# Fitting a nanobody to an acidic patch on an NTF2 family protein

Acidic side chains beside greasy ones pose a chemical problem: a binder must cover the hydrophobic surface without stranding charges away from water. The site here presents that mixture, on a nuclear transport factor 2 (NTF2) family protein from Erysipelotrichales. All structures and effects on binding below are a prediction model's presumably reasonable guesses, not measurements.

Target sequence: MKEDLIIEWFQSWFDSHWNNFEVIFESDAYYSESWGPEYKGIIEIKKWFNDWHEHFKLDKWEIKQFIHTNKHSIVEWHFSCIDLDGVHEFDGISLIEWSPNSLIKSLKEFGSSLPKYDPFEQL

Starting nanobody: QVQLQESGGGLVQAGGSLRLSCAASGNIFRIFRMGWYRQAPGKEREFVAGINSRGTYYADSVKGRFTISRDNAKNTVYLQMNSLKPEDTAVYYCAAVERYTLDKYWGQGTQVTVSS

Residues are numbered sequentially along each chain, not by an antibody scheme. Each round alters the running best, initially the starting nanobody.

## Round 1: T101Y

How does T101Y affect binding? Predicted binding suffers greatly. The binder's Thr101, in the CDR3 loop, rests against target Glu62. With tyrosine there, no reliable complex emerges, perhaps because the ring fits poorly.

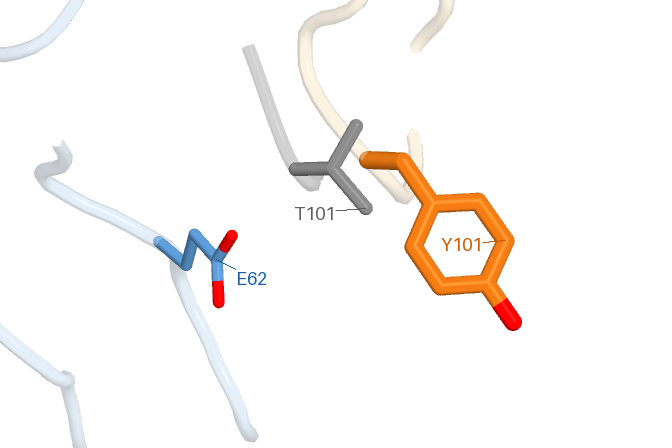
T101Y beside target Glu62, with the old side chain gray, the new one orange and the target's residues blue. In every panel, a dashed line is a polar contact in that particular model; the text follows the consensus of the predictions, so the two can differ.

## Round 2: R99M

Is R99M likely to hurt the interaction? Yes, it is predicted to hurt badly. Arg99 in CDR3 forms a salt bridge with target Asp4 and lies against target Ile7. Methionine is long but uncharged, and the missing charge may help explain why the variant cannot be placed with confidence.

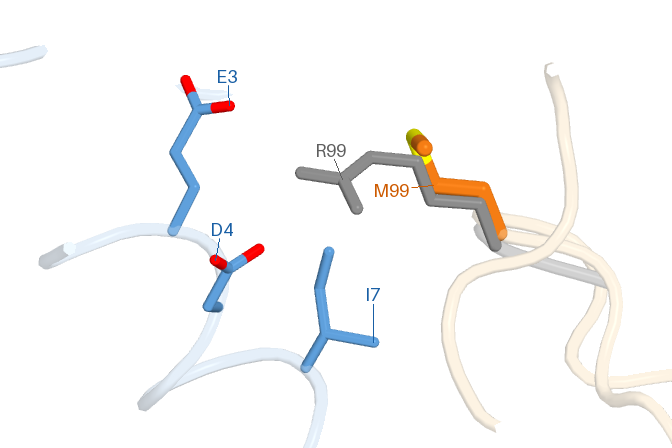
R99M with target Glu3, Asp4 and Ile7.

## Round 3: K104Y

Does K104Y leave affinity unchanged? No, predicted affinity increases, and the swap is carried forward. Lys104 in CDR3 only grazes target Gln11 and Phe14, whereas tyrosine hydrogen-bonds to the first and packs against the second.

A ring bearing a hydroxyl plausibly suits this pairing of polar and aromatic neighbours. The gain comes even though binder Arg33 and Tyr37 lose their bonds to target Asp15, and binder Tyr57 leaves target Asn20.

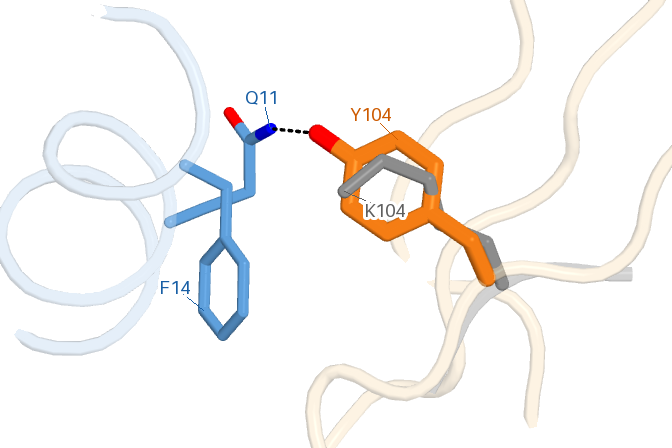
K104Y with target Gln11 and Phe14.

## Round 4: D103E

Does the D103E variant hold the target as well as before? No, it is modelled to hold less well. Asp103 in CDR3 has no consistent partner at this stage, while the longer glutamate comes close to target Glu62. Repulsion between the acids may outweigh the new contacts of framework Tyr37 and Phe47 with target Asp15 and His17, respectively.

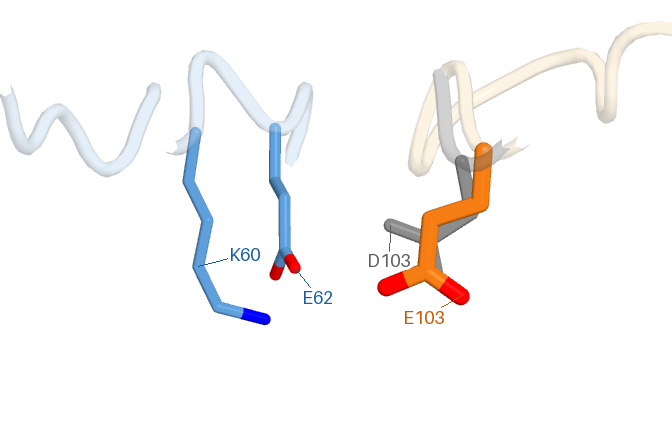
D103E with target Lys60 and Glu62.

## Round 5: F32Y

True or false: F32Y costs binding? True, and the predicted loss is large. Phe32 in CDR1 nestles against Asp4, Ile7 and Glu8 on a target helix. Adding a hydroxyl leaves no convincing complex, suggesting a spot with little tolerance for extra size or polarity.

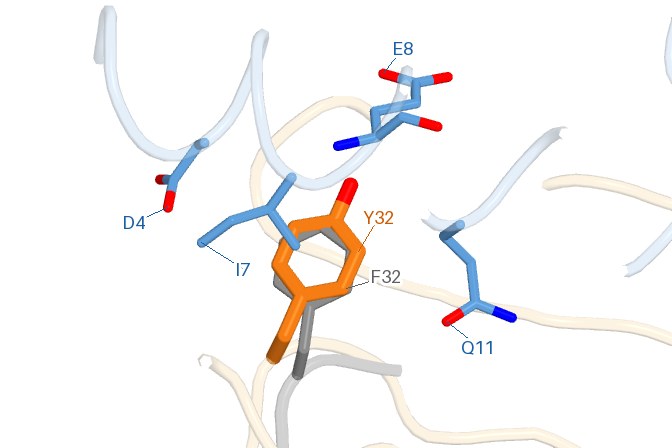
F32Y with target Asp4, Ile7, Glu8 and Gln11.

## Round 6: R54W

What does R54W do to binding? The computed effect is strongly unfavourable. Arg54 in CDR2 lies along target Asp4, Leu5 and Glu8, forms a salt bridge with that glutamate, and hydrogen-bonds to the backbone of target Val23. Tryptophan, rigid and uncharged, probably cannot do all these jobs, and the variant's placement is uncertain.

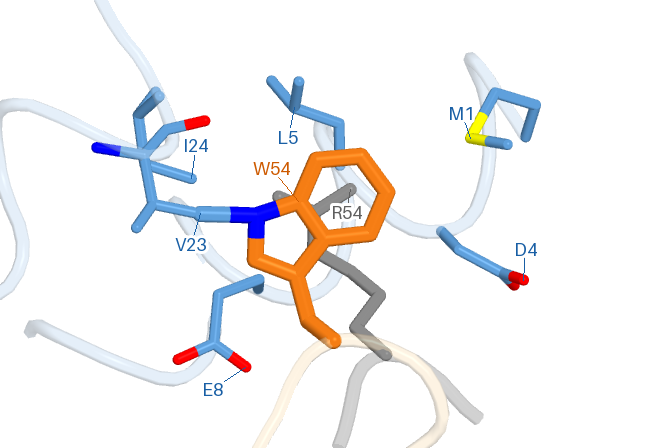
R54W with target Met1, Asp4, Leu5, Glu8, Val23 and Ile24.

## Round 7: R99Y

Would R99Y harm the interaction? Yes, severe harm is predicted, with no dependable binding geometry. A ring might cover target Ile7, but it cannot replace the salt bridge from binder Arg99 to target Asp4.

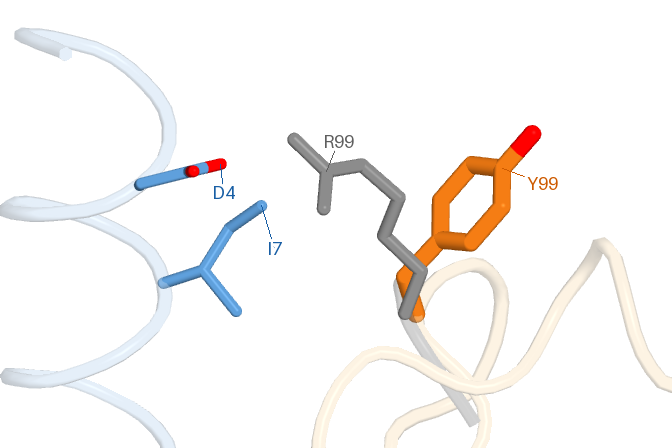
R99Y, laid onto the earlier design's pose, with target Asp4 and Ile7.

## Round 8: Y104W

Does Y104W leave affinity intact? No, predicted affinity drops sharply. Binder Tyr104 hydrogen-bonds to target Gln11 and leans on target Phe14, while the tryptophan variant finds no trustworthy position. Being aromatic seems insufficient here, and the larger ring system may not fit.

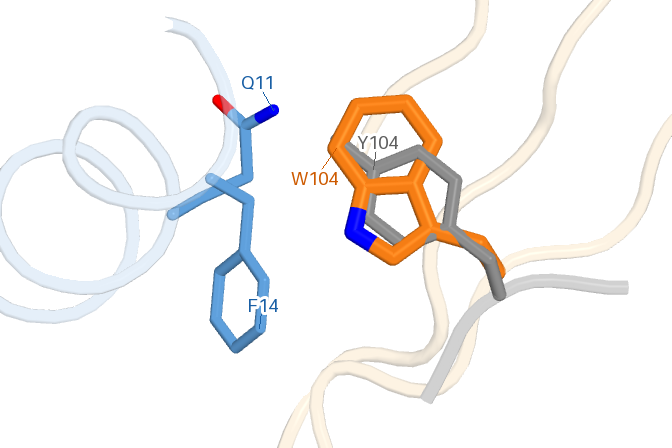
Y104W with target Gln11 and Phe14.

## Round 9: T101K

Does the T101K variant keep its grip? Not fully: its modelled hold is weaker. Lysine touches target Glu62 as threonine does, but forms no salt bridge despite the opposite charge. Binder Tyr57 gains contact with target Trp18, while binder Tyr104 loses its packing against target Phe14, a possible cause of the decline.

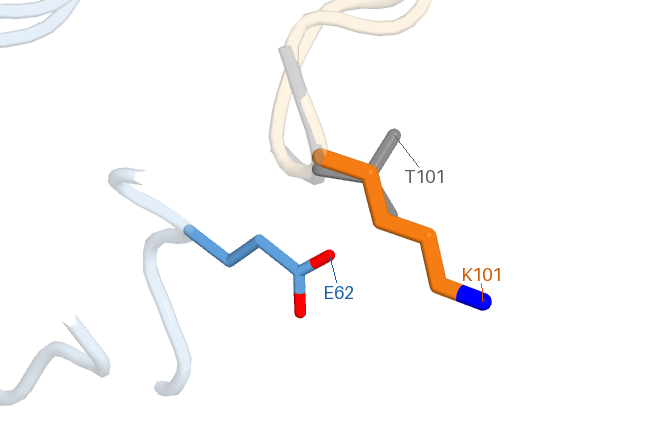
T101K with target Glu62.

## Round 10: F29D and Y100L

True or false: F29D with Y100L costs binding? False, predicted binding improves, and both swaps join Tyr104 in the running best. Position 29 in CDR1 has no lasting target contact before or after. In CDR3, Leu100 keeps tyrosine's packing and backbone-to-backbone hydrogen bond with target Ile63, but gives up target Ile7 and Phe66.

Elsewhere, binder Arg33 regains its salt bridge to target Asp15, and binder Val97 leaves target Gln11. These contacts do not clearly explain the gain, and neither swap can be credited alone.

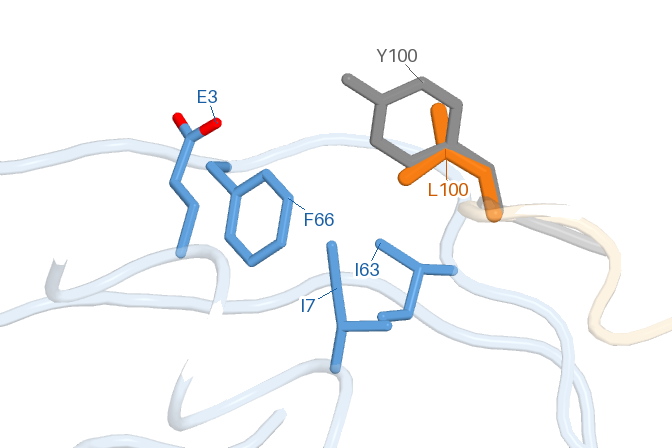
Y100L with target Glu3, Ile7, Ile63 and Phe66.

## Round 11: F32L

How does binding respond to F32L? It is predicted to suffer heavily, and the complex becomes uncertain. Leucine keeps the hydrophobic character of binder Phe32 but lacks its flat face, so packing against target Asp4, Ile7 and Glu8 probably depends on shape too.

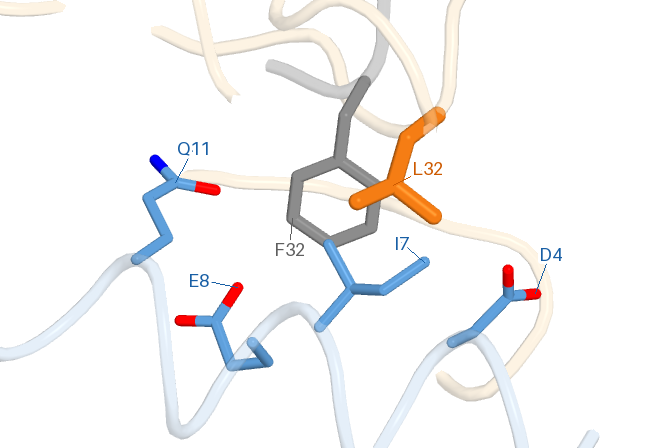
F32L with target Asp4, Ile7, Glu8 and Gln11.

## Round 12: R54Y

Is R54Y likely to weaken the interaction? Yes, the computed damage is large, and no credible arrangement appears. Tyrosine can donate a hydrogen bond, as binder Arg54 does to the backbone of target Val23, but it offers no positive charge to target Glu8.

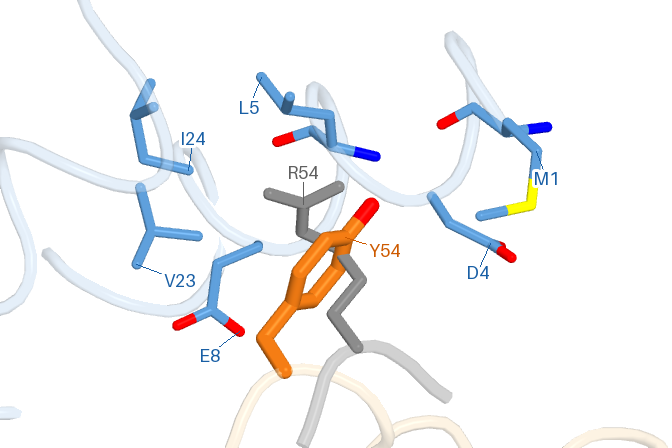
R54Y with target Met1, Asp4, Leu5, Glu8, Val23 and Ile24.

## Round 13: R99K

Is affinity preserved with R99K? No, predicted affinity falls steeply. Lysine keeps the charge, yet loses the salt bridge to target Asp4 and merely brushes target Ile7. Together with the methionine and tyrosine results, this suggests a need for arginine's reach and its broad, charged guanidinium tip.

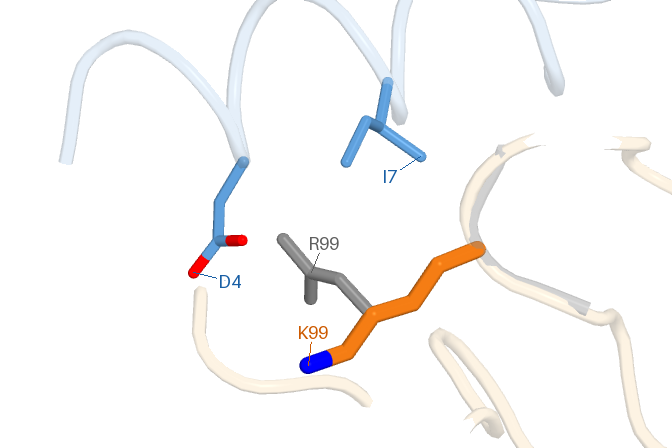
R99K with target Asp4 and Ile7.

## Round 14: R54K

Does the R54K variant hold on as well as the running best? No, it is expected to hold far less well, and its position is unresolved. Charge alone apparently falls short: arginine's forked tip can serve both target Glu8 and the target Val23 backbone, which lysine's amine may be unable to span.

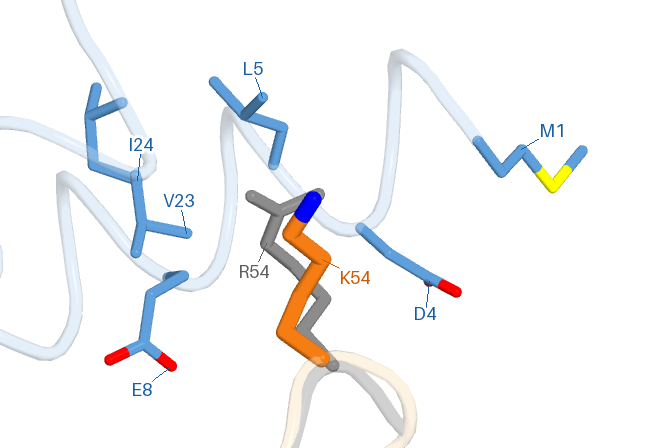
R54K with target Met1, Asp4, Leu5, Glu8, Val23 and Ile24.

## Round 15: N52I and D103N

True or false: N52I with D103N sacrifices binding? True, much predicted binding is lost, leaving no reliable complex. Asn52 in CDR2 only skims target Glu8, while binder Asp103 by now forms a salt bridge with target Lys60. Either a greasy branch beside the glutamate or the neutralised aspartate could be responsible, and this round cannot separate them.

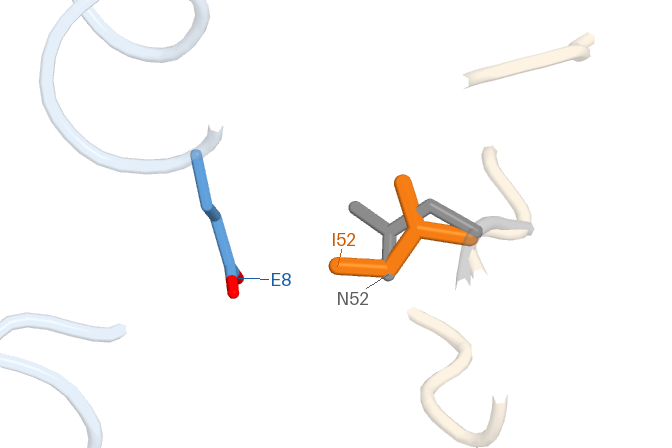
N52I, laid onto the earlier design's pose, with target Glu8.

## Round 16: R33S

What is the effect of R33S on binding? Predicted binding improves greatly, and the swap enters the running best. Arg33 in CDR1 presses against target Gln11, hydrogen-bonds to it, and pairs with target Asp15. Serine keeps only the hydrogen bond.

Binder Val97 returns to target Gln11, while binder Tyr104 loses its bond to that residue and framework Phe47 leaves target Asp15. A smaller side chain may relieve crowding around the glutamine, though the contacts alone do not explain so large a gain.

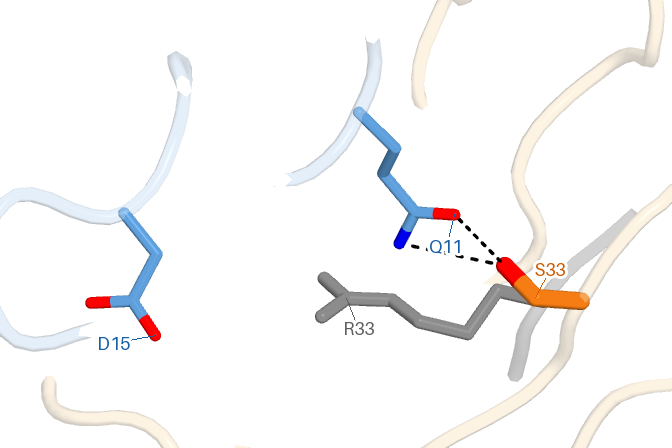
R33S with target Gln11 and Asp15.

## Round 17: F32D and R54T

Would F32D with R54T hurt the interaction? Yes, it is predicted to hurt severely, and the nanobody sits differently. The helix contacts of binder Phe32 and Arg54 vanish: the new aspartate lies near the like-charged target Asp85, and the threonine has no stable partner. Both swaps plausibly contribute, though their shares are unknown.

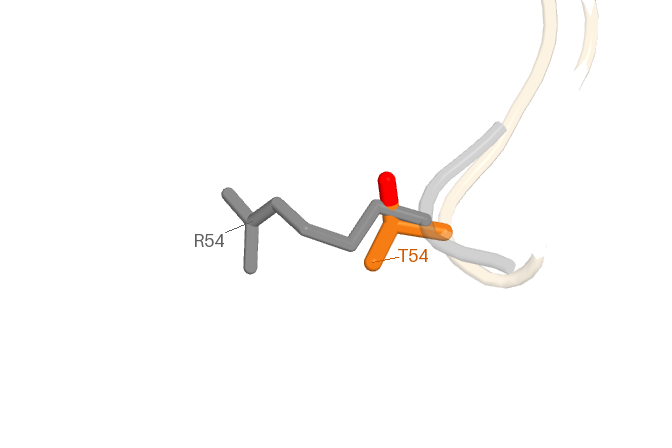
R54T, with the old binder laid onto the new pose and no target residue near enough to draw.

## What does this target want from a binder?

The best design overall comes from round 16. It carries F29D, R33S, Y100L and K104Y, and is predicted, with a confidently modelled interface, to bind far better than the start.

Final nanobody: QVQLQESGGGLVQAGGSLRLSCAASGNIDRIFSMGWYRQAPGKEREFVAGINSRGTYYADSVKGRFTISRDNAKNTVYLQMNSLKPEDTAVYYCAAVERLTLDYYWGQGTQVTVSS

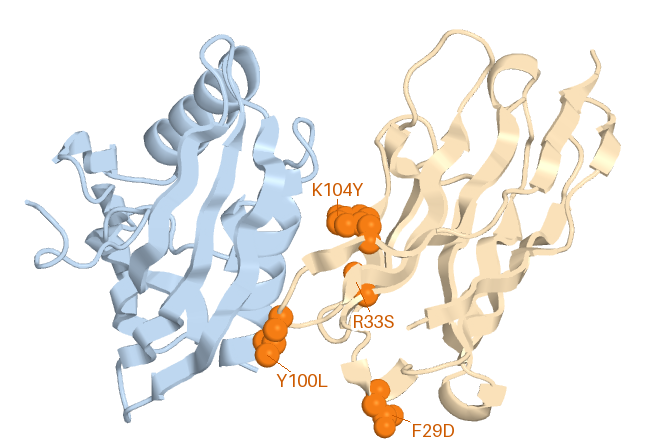
The whole final complex, with the target pale blue, the binder pale orange and the side chains that differ from the start as orange spheres.

The predictions favor keeping binder Phe32, Arg54 and Arg99 against the acidic helix. The phenyl ring covers target Ile7 and its neighbours, while the arginines combine packing with salt bridges to target Glu8 and Asp4. Every replacement tried at these positions fares far worse, including conservative ones. Binder Ser53 and Tyr57, never varied, add hydrogen bonds to the same acids.

Around target Gln11 and Phe14, the predictions favor a small polar serine at binder position 33 and tyrosine at 104, alongside the untested Val97 and Leu102. Along the target's strand, they favor a design in which Leu100 pairs its backbone with target Ile63, compact Thr101 meets target Glu62, and Asp103 reaches target Lys60.

They argue against larger side chains at binder positions 101 and 103, tryptophan at 104, and treating lysine as a stand-in for arginine. Nor does every acid need a partner: the best modelled design has no salt bridge to target Asp15.